Inhibitor of sigma-G Gin and a nanobody: substitutions at a modelled interface

The target is Inhibitor of sigma-G Gin, from Bacillales.

Target sequence: MVFCPFCEQGVVCKAKVKRLNKVIFICDECDTVWRTPEINDKVDCEPFDIYMEKYGIRGLWSELEDINRNW

Starting nanobody, numbered like the target by simple position along the chain: QVQLVETGGGLVQAGGSLRLSCAASGNISIYLYIGWFRQAPGKQRELVAAIYKNGGTLYADSVKGRFTISRDNTKGSVYLQMNSLKPEDTAVYYCAADIRYSRDDYTRYWGRGTQVTVSS

In silico complex, binder last:
């Protein structure tokens, strides 16, 4: 289980963006997204809605599948 | 409902500094994050920096090391300190705040923007 280094309240989940078939890592409290499994406050990350909007998709959790807290 | 007011824009010489301020209505704890976006003529609006509810920050690669976002919880204001400004930083800078009501319901609110012009 990986705790979010930004909010310190959430767990970083591994998930797949259904429409993109892309794996992301997302905090279940603050919605911060990492594109790689190196989760720390020094690695590039961004808000979920910003990440998804680059692909024309709203940042909604219903766009995710295979959400796994123990990755 | 949500109001965001930007101040601090202006004209500055390359290498100079500016500090932008964003006053957000209501209790700042309602925002998932407050951030700064910018839009140069003919370009898409892009994220510059954001500060999360818990104080965590992130930056666009183009501004890392030059720009610093901060928050004053007592005033409910968010600041963007812009140092070592370059002509390519010229843009309208917008304050934005994200309220996430649920995992499937969020709204982003925008300020009116403030012009930053960096002359060489």
């Amino acid at each position: 289980m990986v705790f979010c280094p930004f909010c310190e309240q959430g767990v970083v989940c591994k998930a797949k963006v259904k429409r993109l078939n892309k794996v992301i890592f997302i905090c279940d409290e603050c919605d911060t997204v990492w594109r790689t499994p190196e989760i720390n406050d020094k690695v590039d990350c961004e808000p979920f809605d910003i990440y998804m909007e680059k692909y024309g998709i709203r940042g909604l959790w219903s766009e995710l599948e295979d959400i796994n807290r123990n990755w | 409902q949500v109001q965001l007011v930007e101040t601090g824009g202006g004209l500055v010489q390359a290498g100079g500094s500016l500090r932008l301020s964003c006053a957000a209505s209501g209790n700042i704890s309602i925002y998932l994050y407050i951030g700064w976006f910018r839009q140069a003529p003919g370009k898409q609006r892009e994220l510059v920096a954001a500060i999360y509810k818990n104080g965590g920050t992130l930056y666009a690669d183009s501004v890392k090391g030059r720009f610093t976002i901060s928050r004053d919880n007592t005033k409910g204001s968010v600041y963007l300190q812009m140092n070592s400004l370059k002509p390519e930083d010229t843009a309208v800078y917008y304050c934005a705040a994200d309220i996430r009501y649920s995992r499937d319901d969020y709204t982003r609110y925008w300020g009116r923007g403030t012009q930053v012009t960096v002359s060489s």

The structures and binding effects described below were computed with a structure prediction model, not measured, and real binding may differ.

1. The first variant carried two substitutions, lysine in place of Tyr33 and asparagine in place of Asp104. In the starting nanobody, Tyr33 (CDR1) rested on the target's Pro47 and hydrogen-bonded to its Asp49. Asp104 (CDR3) lay against Ser62 and hydrogen-bonded to its side chain and to the backbone of Trp61 and Ser62. Incorporating the pair was predicted not to alter affinity appreciably, so the starting nanobody stayed the baseline. The modelled pose shifted: Lys33 formed a salt bridge with Asp49, while Asn104 kept only the bond to Ser62. Tyr52 moved from Phe6 and Cys30 to Pro47 and Asp49. The new charge attraction at Asp49 may have offset the contacts lost elsewhere.

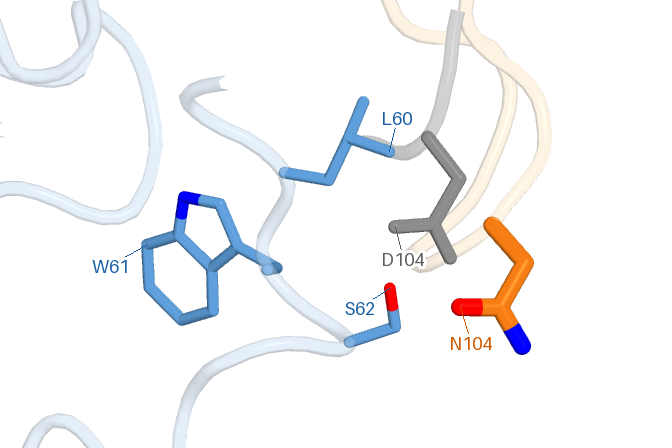
Asparagine in place of the nanobody's Asp104 (new side chain orange, old one gray), near the target's Leu60, Trp61 and Ser62 (blue). Each close-up shows one of several predicted models, with close polar atoms joined by dashes; the description keeps to bonds found in a majority of the models.

2. The next variant put leucine in place of Tyr106 and asparagine in place of Arg108, both in CDR3. Tyr106 lay across the target's Asp49, Arg58, Gly59 and Leu60. Its backbone hydrogen-bonded to Arg58, and its side chain to the backbone of Gly59. Arg108 formed salt bridges with Asp49 and Glu53. The flag on this pair was a predicted affinity loss, and the baseline was unchanged. The model could not place the variant reliably, so there are no new contacts to read. One plausible reason is that neither new side chain could replace what it removed: leucine has no polar group and asparagine no charge.

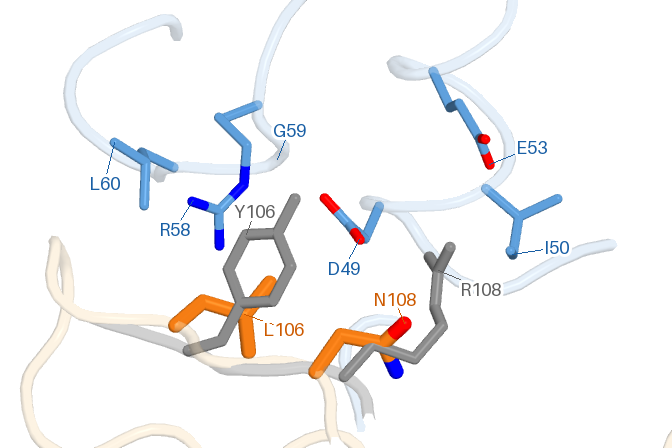
Leucine in place of Tyr106 and asparagine in place of Arg108, with the target's Asp49, Ile50, Glu53, Arg58, Gly59 and Leu60.

3. Three CDR3 substitutions came together here: tryptophan in place of Arg103, tryptophan in place of Tyr106 and histidine in place of Arg108. Arg103 rested on the target's Trp61 and paired with it backbone to backbone. Tyr106 and Arg108 made the contacts just described. It was this triple substitution whose predicted consequences were among the heaviest: binding worsened greatly, and the baseline stood. Again the model gave no dependable placement. The loss of two arginines facing an acidic patch may have contributed, but the variant cannot show which substitution did the damage.

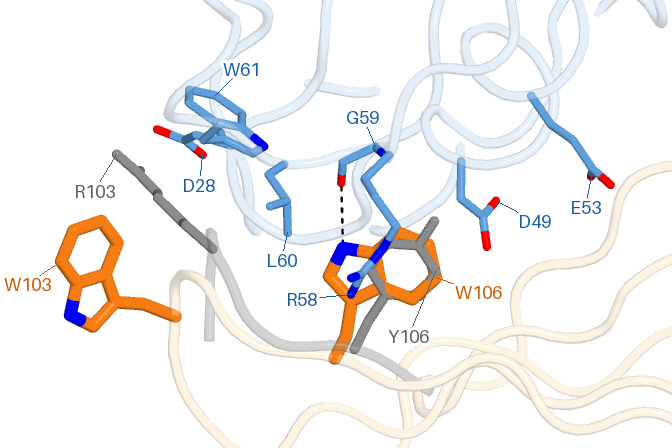
Tryptophan in place of Arg103 and of Tyr106, with the target's Asp28, Asp49, Glu53, Arg58, Gly59, Leu60 and Trp61.

4. A single substitution followed, tryptophan in place of Asn54 in CDR2. Asn54 lay against the target's Cys7 and hydrogen-bonded to its backbone. Computed for this variant was tighter binding to the target, and it became the new baseline. Trp54 spread over Phe6, Cys7 and Cys30 and hydrogen-bonded to the backbone of Phe6. Neighboring Tyr52 gave up its contact with Cys30 and its hydrogen bond to Thr32, while Leu47 gained contact with Ile50. The likely reason is that a large aromatic side chain covers this nonpolar, partly aromatic surface better than a small polar one.

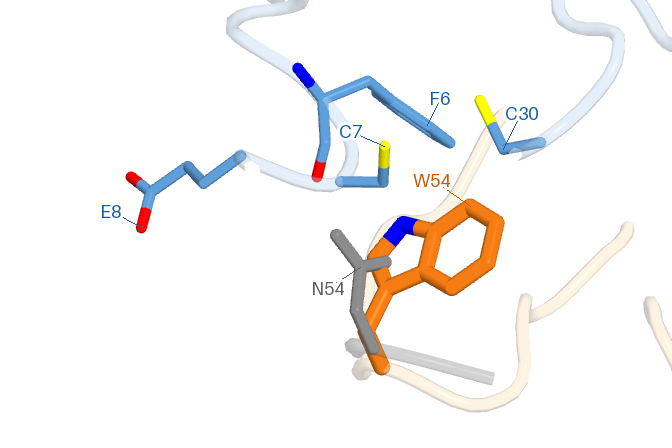
Tryptophan in place of Asn54, with the target's Phe6, Cys7, Glu8 and Cys30.

5. Two further CDR2 substitutions were tried on that baseline: lysine in place of Tyr52 and tyrosine in place of Leu58. Tyr52 now touched the target's Phe6 and Pro47, and Leu58 touched Glu46 and Pro47. The outcome of the pair was a predicted loss of binding to the target, and the baseline was kept. Lys52 reached Thr32 and Pro47 but left Phe6, while Tyr58 held Glu46 and left Pro47. Tyr106 also lost its hydrogen bond to the backbone of Gly59. The reduced nonpolar contact with Phe6 and Pro47 may explain the result, though the two substitutions cannot be separated.

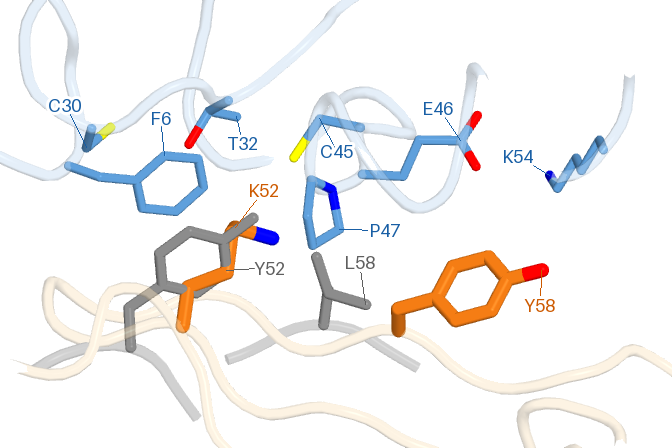
Lysine in place of Tyr52 and tyrosine in place of Leu58, with the target's Phe6, Cys30, Thr32, Cys45, Glu46, Pro47 and Lys54.

6. This variant introduced two lysines, one in place of Leu32 in CDR1 and one in place of Arg103 in CDR3. Leu32 touched the target's Cys30. Arg103 lay on Trp61, with the backbone pairing between them. The pair likely favored complex formation, according to the prediction, and was carried forward as the new baseline. Lys32 formed a salt bridge with Asp31. Lys103 kept both Trp61 contacts and added a hydrogen bond to the backbone of Asp28. Leu47 lost its contact with Ile50. The new charge pairing with Asp31 is a reasonable explanation, but the contribution of each lysine is unknown.

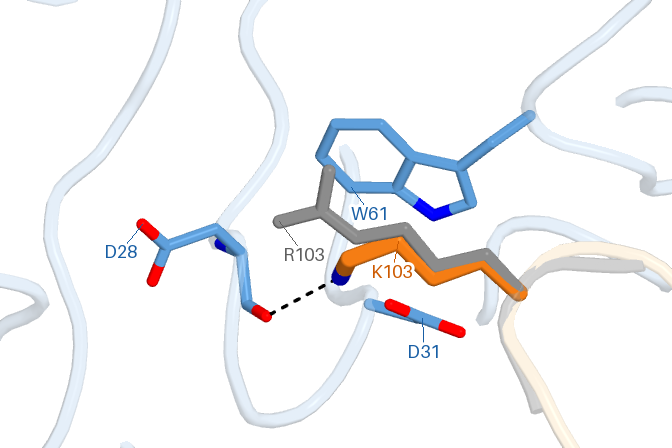
Lysine in place of Arg103, with the target's Asp28, Asp31 and Trp61.

7. Glutamate in place of Gly56, in CDR2, was tested alone. Gly56 has no side chain and only grazed the target's Phe6. Incorporating the glutamate was predicted to reduce affinity, so the baseline remained as it was. In the model, Glu56 lay against Phe6, and no other contact was listed as changed. By contact alone this looks like a small gain, so the contacts do not explain the predicted loss.

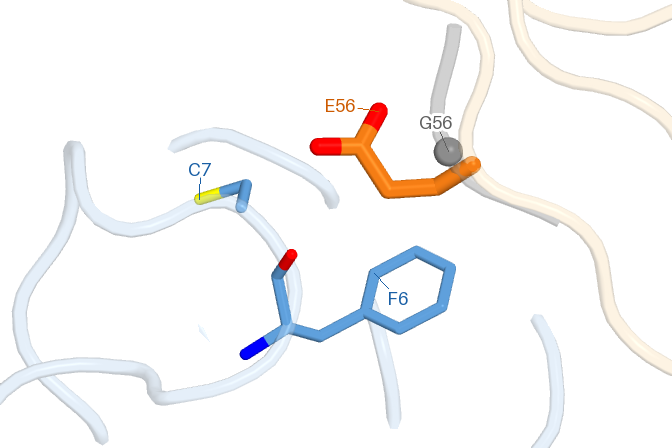
Glutamate in place of Gly56, with the target's Phe6 and Cys7.

8. Three CDR3 substitutions were combined: histidine in place of Asp98, lysine in place of Arg100 and asparagine in place of Asp104. Asp98 sat close to the target's Asp49, negative beside negative. Arg100 formed a salt bridge with Asp31 and hydrogen-bonded to the backbone of Gly59. Asp104 made its contacts with Trp61 and Ser62. The flag on this trio was a predicted affinity gain, and it became the baseline. His98 now touched Asp49 and hydrogen-bonded to it. Lys100 kept the salt bridge but not the bond to Gly59, and Asn104 kept every contact. Relief of the repulsion at Asp49 is a likely contributor, though not one isolated here.

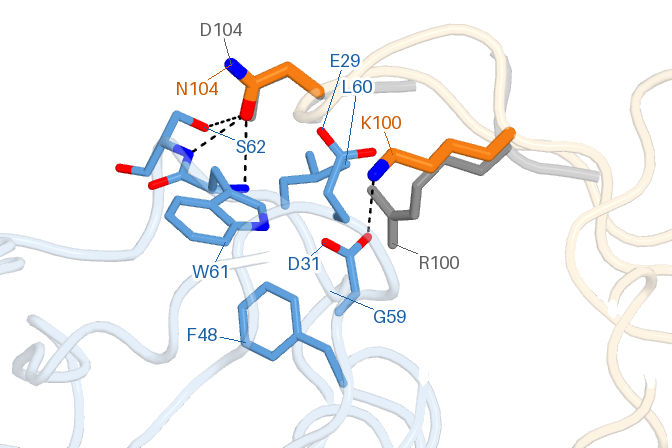
Lysine in place of Arg100 and asparagine in place of Asp104, with the target's Glu29, Asp31, Phe48, Gly59, Leu60, Trp61 and Ser62.

9. Aspartate in place of Gly56 was paired with tryptophan in place of Tyr106. Gly56 still only brushed the target's Phe6, and Tyr106 still covered Asp49, Arg58, Gly59 and Leu60, with its two hydrogen bonds. It was a pair whose predicted consequences were small: binding held, and the baseline was not replaced. Asp56 lay against Phe6. Trp106 lost Leu60 but kept its other contacts and both hydrogen bonds. Elsewhere, Leu58 gained Lys42 and Lys64 lost a salt bridge with Asp44. The retained contacts suggest that another large aromatic side chain can stand in for Tyr106.

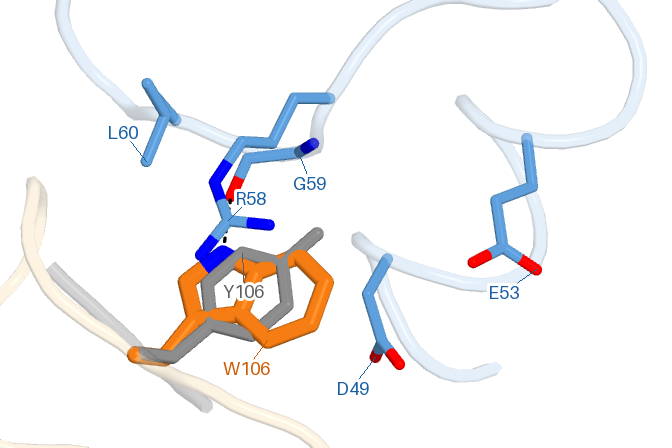
Tryptophan in place of Tyr106, with the target's Asp49, Glu53, Arg58, Gly59 and Leu60.

10. Here asparagine took the place of Trp54, and arginine the places of Lys100 and Lys103, restoring the starting residues at all three positions. Trp54 lay on the target's Phe6 and Cys7. Lys100 formed a salt bridge with Asp31, and Lys103 contacted Trp61 and the backbone of Asp28. Computed for the trio was weaker binding to the target, and the baseline stayed. Asn54 held only Cys7, with a hydrogen bond to its backbone. Arg100 kept its salt bridge and regained the bond to the backbone of Gly59, while Arg103 lost the one to Asp28. The loss of aromatic contact with Phe6 is a plausible cause, but three substitutions changed at once.

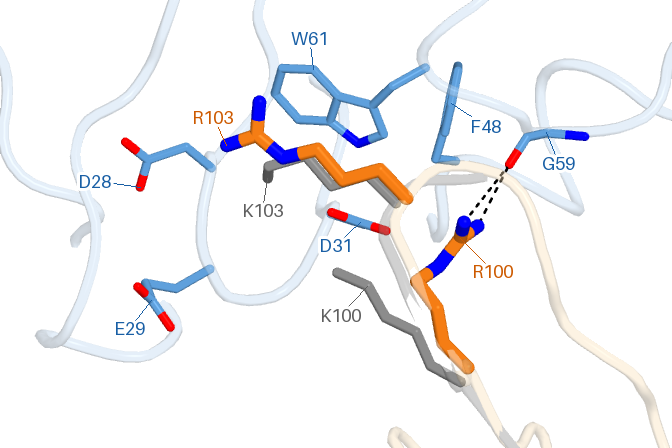
Arginine in place of Lys100 and of Lys103, with the target's Asp28, Glu29, Asp31, Phe48, Gly59 and Trp61.

11. Glutamate in place of Ile99 was joined by arginine in place of Lys103, both in CDR3. Ile99 had no lasting contact with the target. Lys103 lay on Trp61, paired with its backbone, and hydrogen-bonded to the backbone of Asp28. The outcome of the pair was a predicted gain in binding to the target, and it became the new baseline. Glu99 made no lasting contact either, and Arg103 kept Trp61 but lost the bond to Asp28. The contacts therefore do not explain the gain, and neither substitution can be given the credit.

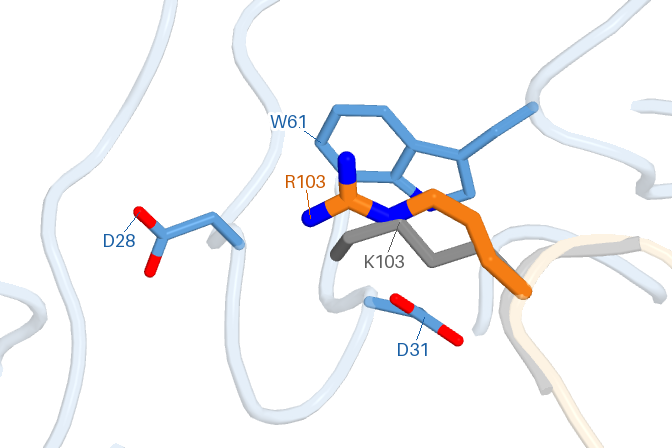
Arginine in place of Lys103, with the target's Asp28, Asp31 and Trp61.

12. The next variant combined lysine in place of Leu58, serine in place of Asn104 and leucine in place of Tyr106. Leu58 lay against the target's Phe6, Glu46 and Pro47. Asn104 bonded to Trp61 and Ser62, and Tyr106 covered Asp49 and the loop from Arg58 to Leu60. The trio likely disfavored complex formation, by a wide margin in the prediction, and the baseline was retained. The model found no reliable placement, so the new contacts are unknown. Losing the aromatic side chain at 106 may have mattered, but the other two changes could also have contributed.

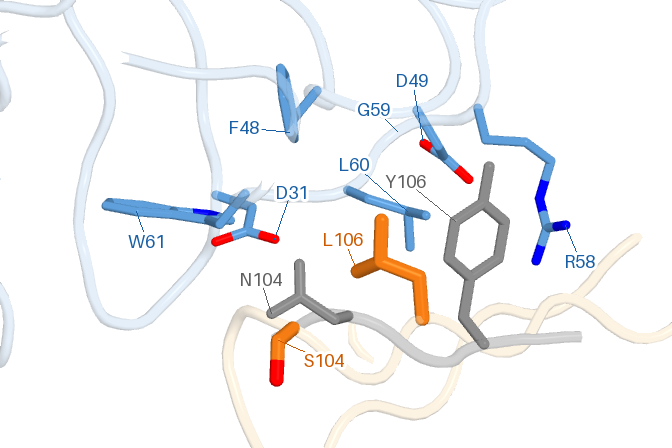
Serine in place of Asn104 and leucine in place of Tyr106, with the target's Asp31, Phe48, Asp49, Arg58, Gly59, Leu60 and Trp61.

13. Valine replaced two aromatic residues, Trp54 and Tyr106. Trp54 covered the target's Phe6, Cys7 and Cys30, and Tyr106 made its usual contacts with Asp49 and residues 58 to 60. Incorporating both valines was predicted to reduce affinity severely, and the baseline did not change. Val54 reached only Cys7, and Val106 merely skimmed Gly59 and Leu60. Lys32 exchanged its salt bridge with Asp31 for a hydrogen bond to the backbone of Glu29. Valine is probably too small to fill either place, although the variant does not divide the loss between them.

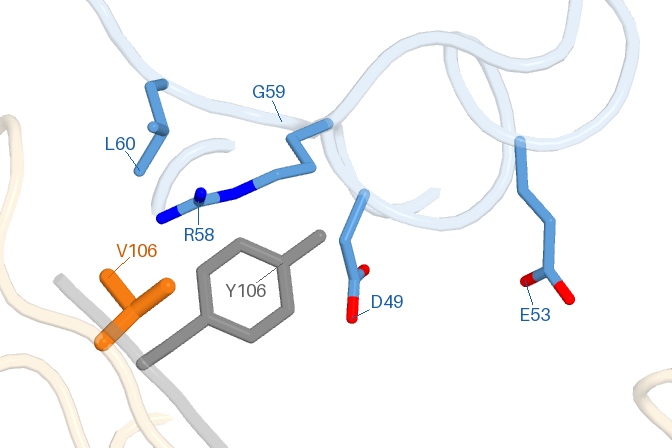
Valine in place of Tyr106, with the target's Asp49, Glu53, Arg58, Gly59 and Leu60.

14. Histidine in place of Lys100 came with asparagine in place of Arg103. Lys100 formed a salt bridge with the target's Asp31, and Arg103 lay on Trp61 with the backbone pairing. The flag on this pair was a predicted affinity loss, so the baseline was kept. His100 came only marginally near Asp31, whereas Asn103 preserved both Trp61 contacts. Tyr106 gained a hydrogen bond to Glu53, and Lys64 lost its salt bridge with Asp44. The missing charge pairing with Asp31 is the likelier reason, though this remains an inference from a double substitution.

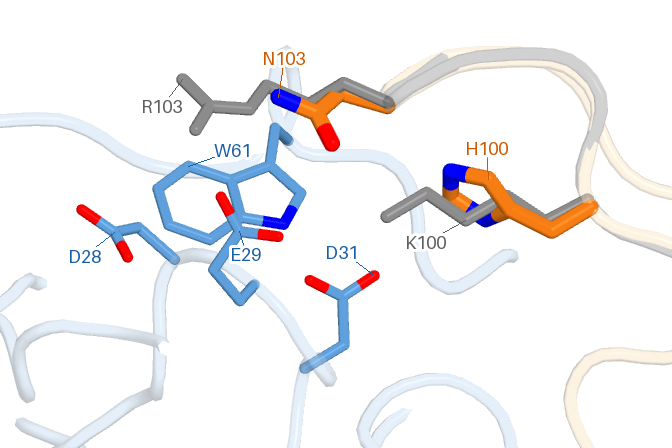
Histidine in place of Lys100 and asparagine in place of Arg103, with the target's Asp28, Glu29, Asp31 and Trp61.

15. Histidine in place of Tyr33 was tested alone. Tyr33 touched the target's Pro47 and Asp49 and hydrogen-bonded to Asp49. It was a single substitution whose predicted consequences were large: binding worsened greatly, and the baseline stood. His33 kept Pro47 and the hydrogen bond but no longer lay against Asp49. Leu47 lost Pro47, while Lys32 and Tyr52 gained hydrogen bonds, to the backbone of Cys30 and to Thr32. These modest changes do not explain so large a predicted loss.

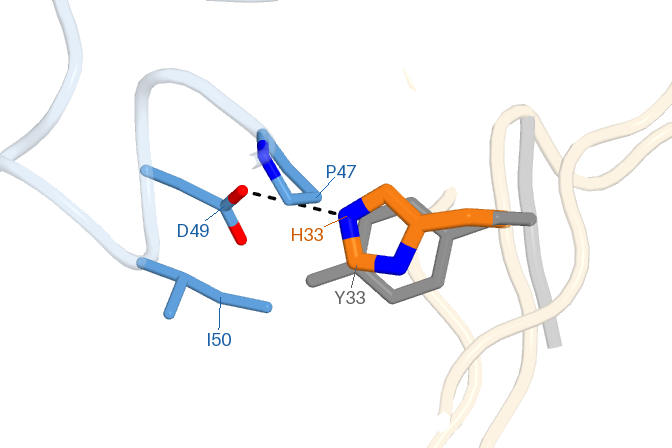
Histidine in place of Tyr33, with the target's Pro47, Asp49 and Ile50.

16. Three CDR3 substitutions were made together: phenylalanine in place of His98, arginine in place of Lys100 and lysine in place of Arg103. His98 touched the target's Asp49 and hydrogen-bonded to it, Lys100 formed a salt bridge with Asp31, and Arg103 lay on Trp61. Computed for the trio was much weaker binding to the target, and the baseline was retained. Phe98 still touched Asp49 but lost the hydrogen bond. Arg100 kept its salt bridge and added a bond to the backbone of Gly59, and Lys103 added one to that of Asp28. A nonpolar ring beside a charged aspartate is a plausible weakness, but it was not tested separately.

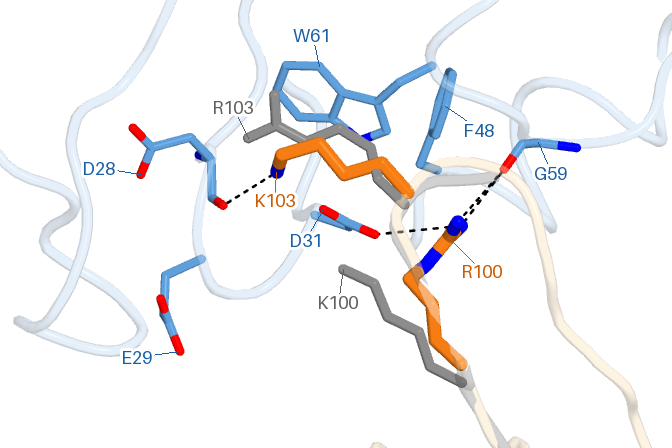
Arginine in place of Lys100 and lysine in place of Arg103, with the target's Asp28, Glu29, Asp31, Phe48, Gly59 and Trp61.

17. In CDR2, serine took the place of Trp54 and isoleucine the place of Leu58. Trp54 covered the target's Phe6, Cys7 and Cys30, and Leu58 lay on Phe6, Glu46 and Pro47. The outcome of the pair was a predicted loss of binding to the target, and the baseline was unchanged. Ser54 made only glancing contact with Phe6 and Cys7. Ile58 kept all its partners and added Cys45. The contacts point to the small, polar serine as the probable weakness, without proving it.

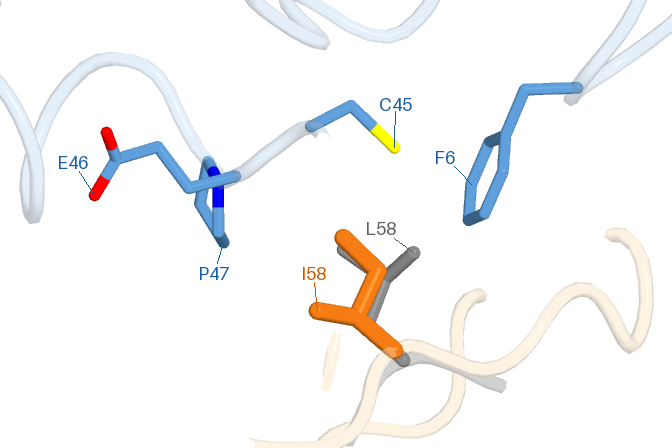
Isoleucine in place of Leu58, with the target's Phe6, Cys45, Glu46 and Pro47.

18. Glycine in place of Tyr106 was made alone. Tyr106 lay on the target's Asp49, Arg58, Gly59 and Leu60, with a backbone hydrogen bond to Arg58 and a side-chain bond to the backbone of Gly59. The substitution likely disfavored complex formation, strongly so in the prediction, and the baseline was kept. Gly106 only grazed Arg58. Leu47 lost Pro47, and His98 lost its hydrogen bond to Asp49. Removing the entire aromatic side chain probably accounts for much of the predicted loss.

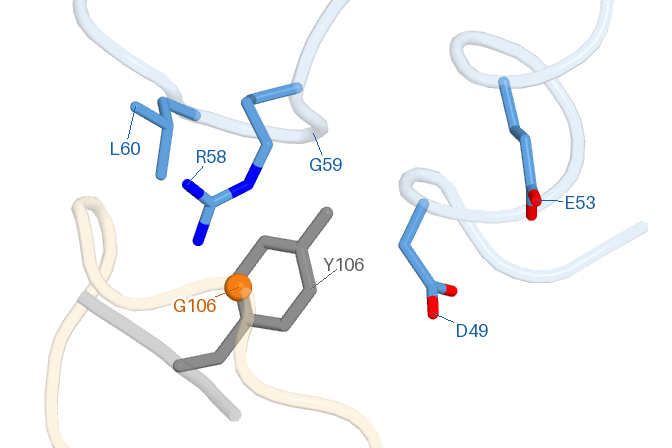
Glycine in place of Tyr106, with the target's Asp49, Glu53, Arg58, Gly59 and Leu60.

The overall best was the eleventh variant, predicted to bind far better than the starting nanobody. It differs from the start by Lys32, Trp54, His98, Glu99, Lys100 and Asn104; position 103 is arginine, as it was originally.

Final nanobody: QVQLVETGGGLVQAGGSLRLSCAASGNISIYKYIGWFRQAPGKQRELVAAIYKWGGTLYADSVKGRFTISRDNTKGSVYLQMNSLKPEDTAVYYCAAHEKYSRNDYTRYWGRGTQVTVSS

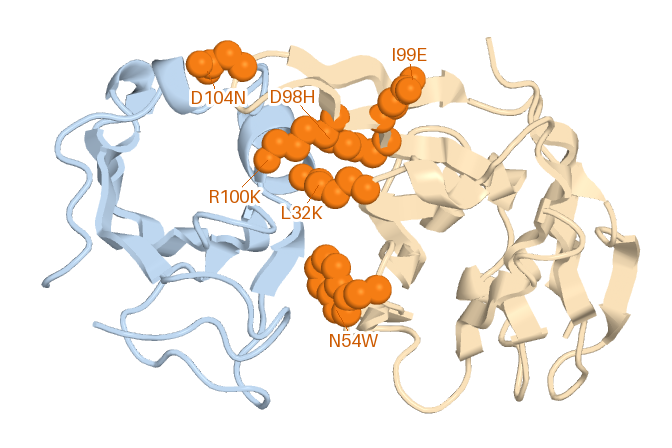
The whole final complex, with the target in pale blue, the nanobody in pale orange and the side chains that differ from the start as orange spheres.

What this target wants from a binder, as far as these predictions go, is aromatic cover in two places and positive charge near its acidic residues. At binder position 106, the predictions favor a large aromatic side chain over Asp49 and the loop from Arg58 to Leu60. Glycine alone was very costly there, and leucine and valine appeared only in weakened variants. Tryptophan was tolerated once and failed once in other company.

At position 54, tryptophan suits the surface formed by Phe6, Cys7 and Cys30. It improved on asparagine by itself, and the variants that replaced it with asparagine, valine or serine all weakened, though never as single changes. Leucine at 58 supports this region, and tyrosine at 52 also touches it. Their replacements were tried only in combinations that weakened.

Near Asp31, lysine at 32 and lysine or arginine at 100 can supply positive charge, while histidine at 100 came with a loss. Near Asp49, the predictions favor histidine at 98 over aspartate or phenylalanine, with the doubt that those changes were grouped. Arginine at 108 pairs with Asp49 and Glu53, and both variants that removed it weakened. Tyrosine at 33 is best kept from becoming histidine, although lysine was tolerated alongside another change.

At Trp61 and Ser62, arginine or lysine at 103 and asparagine or aspartate at 104 all appeared in successful designs. Glycine at 56 is the safer choice over glutamate. The things to avoid are small side chains where aromatic cover is needed, and negative charge placed against the target's own acidic residues.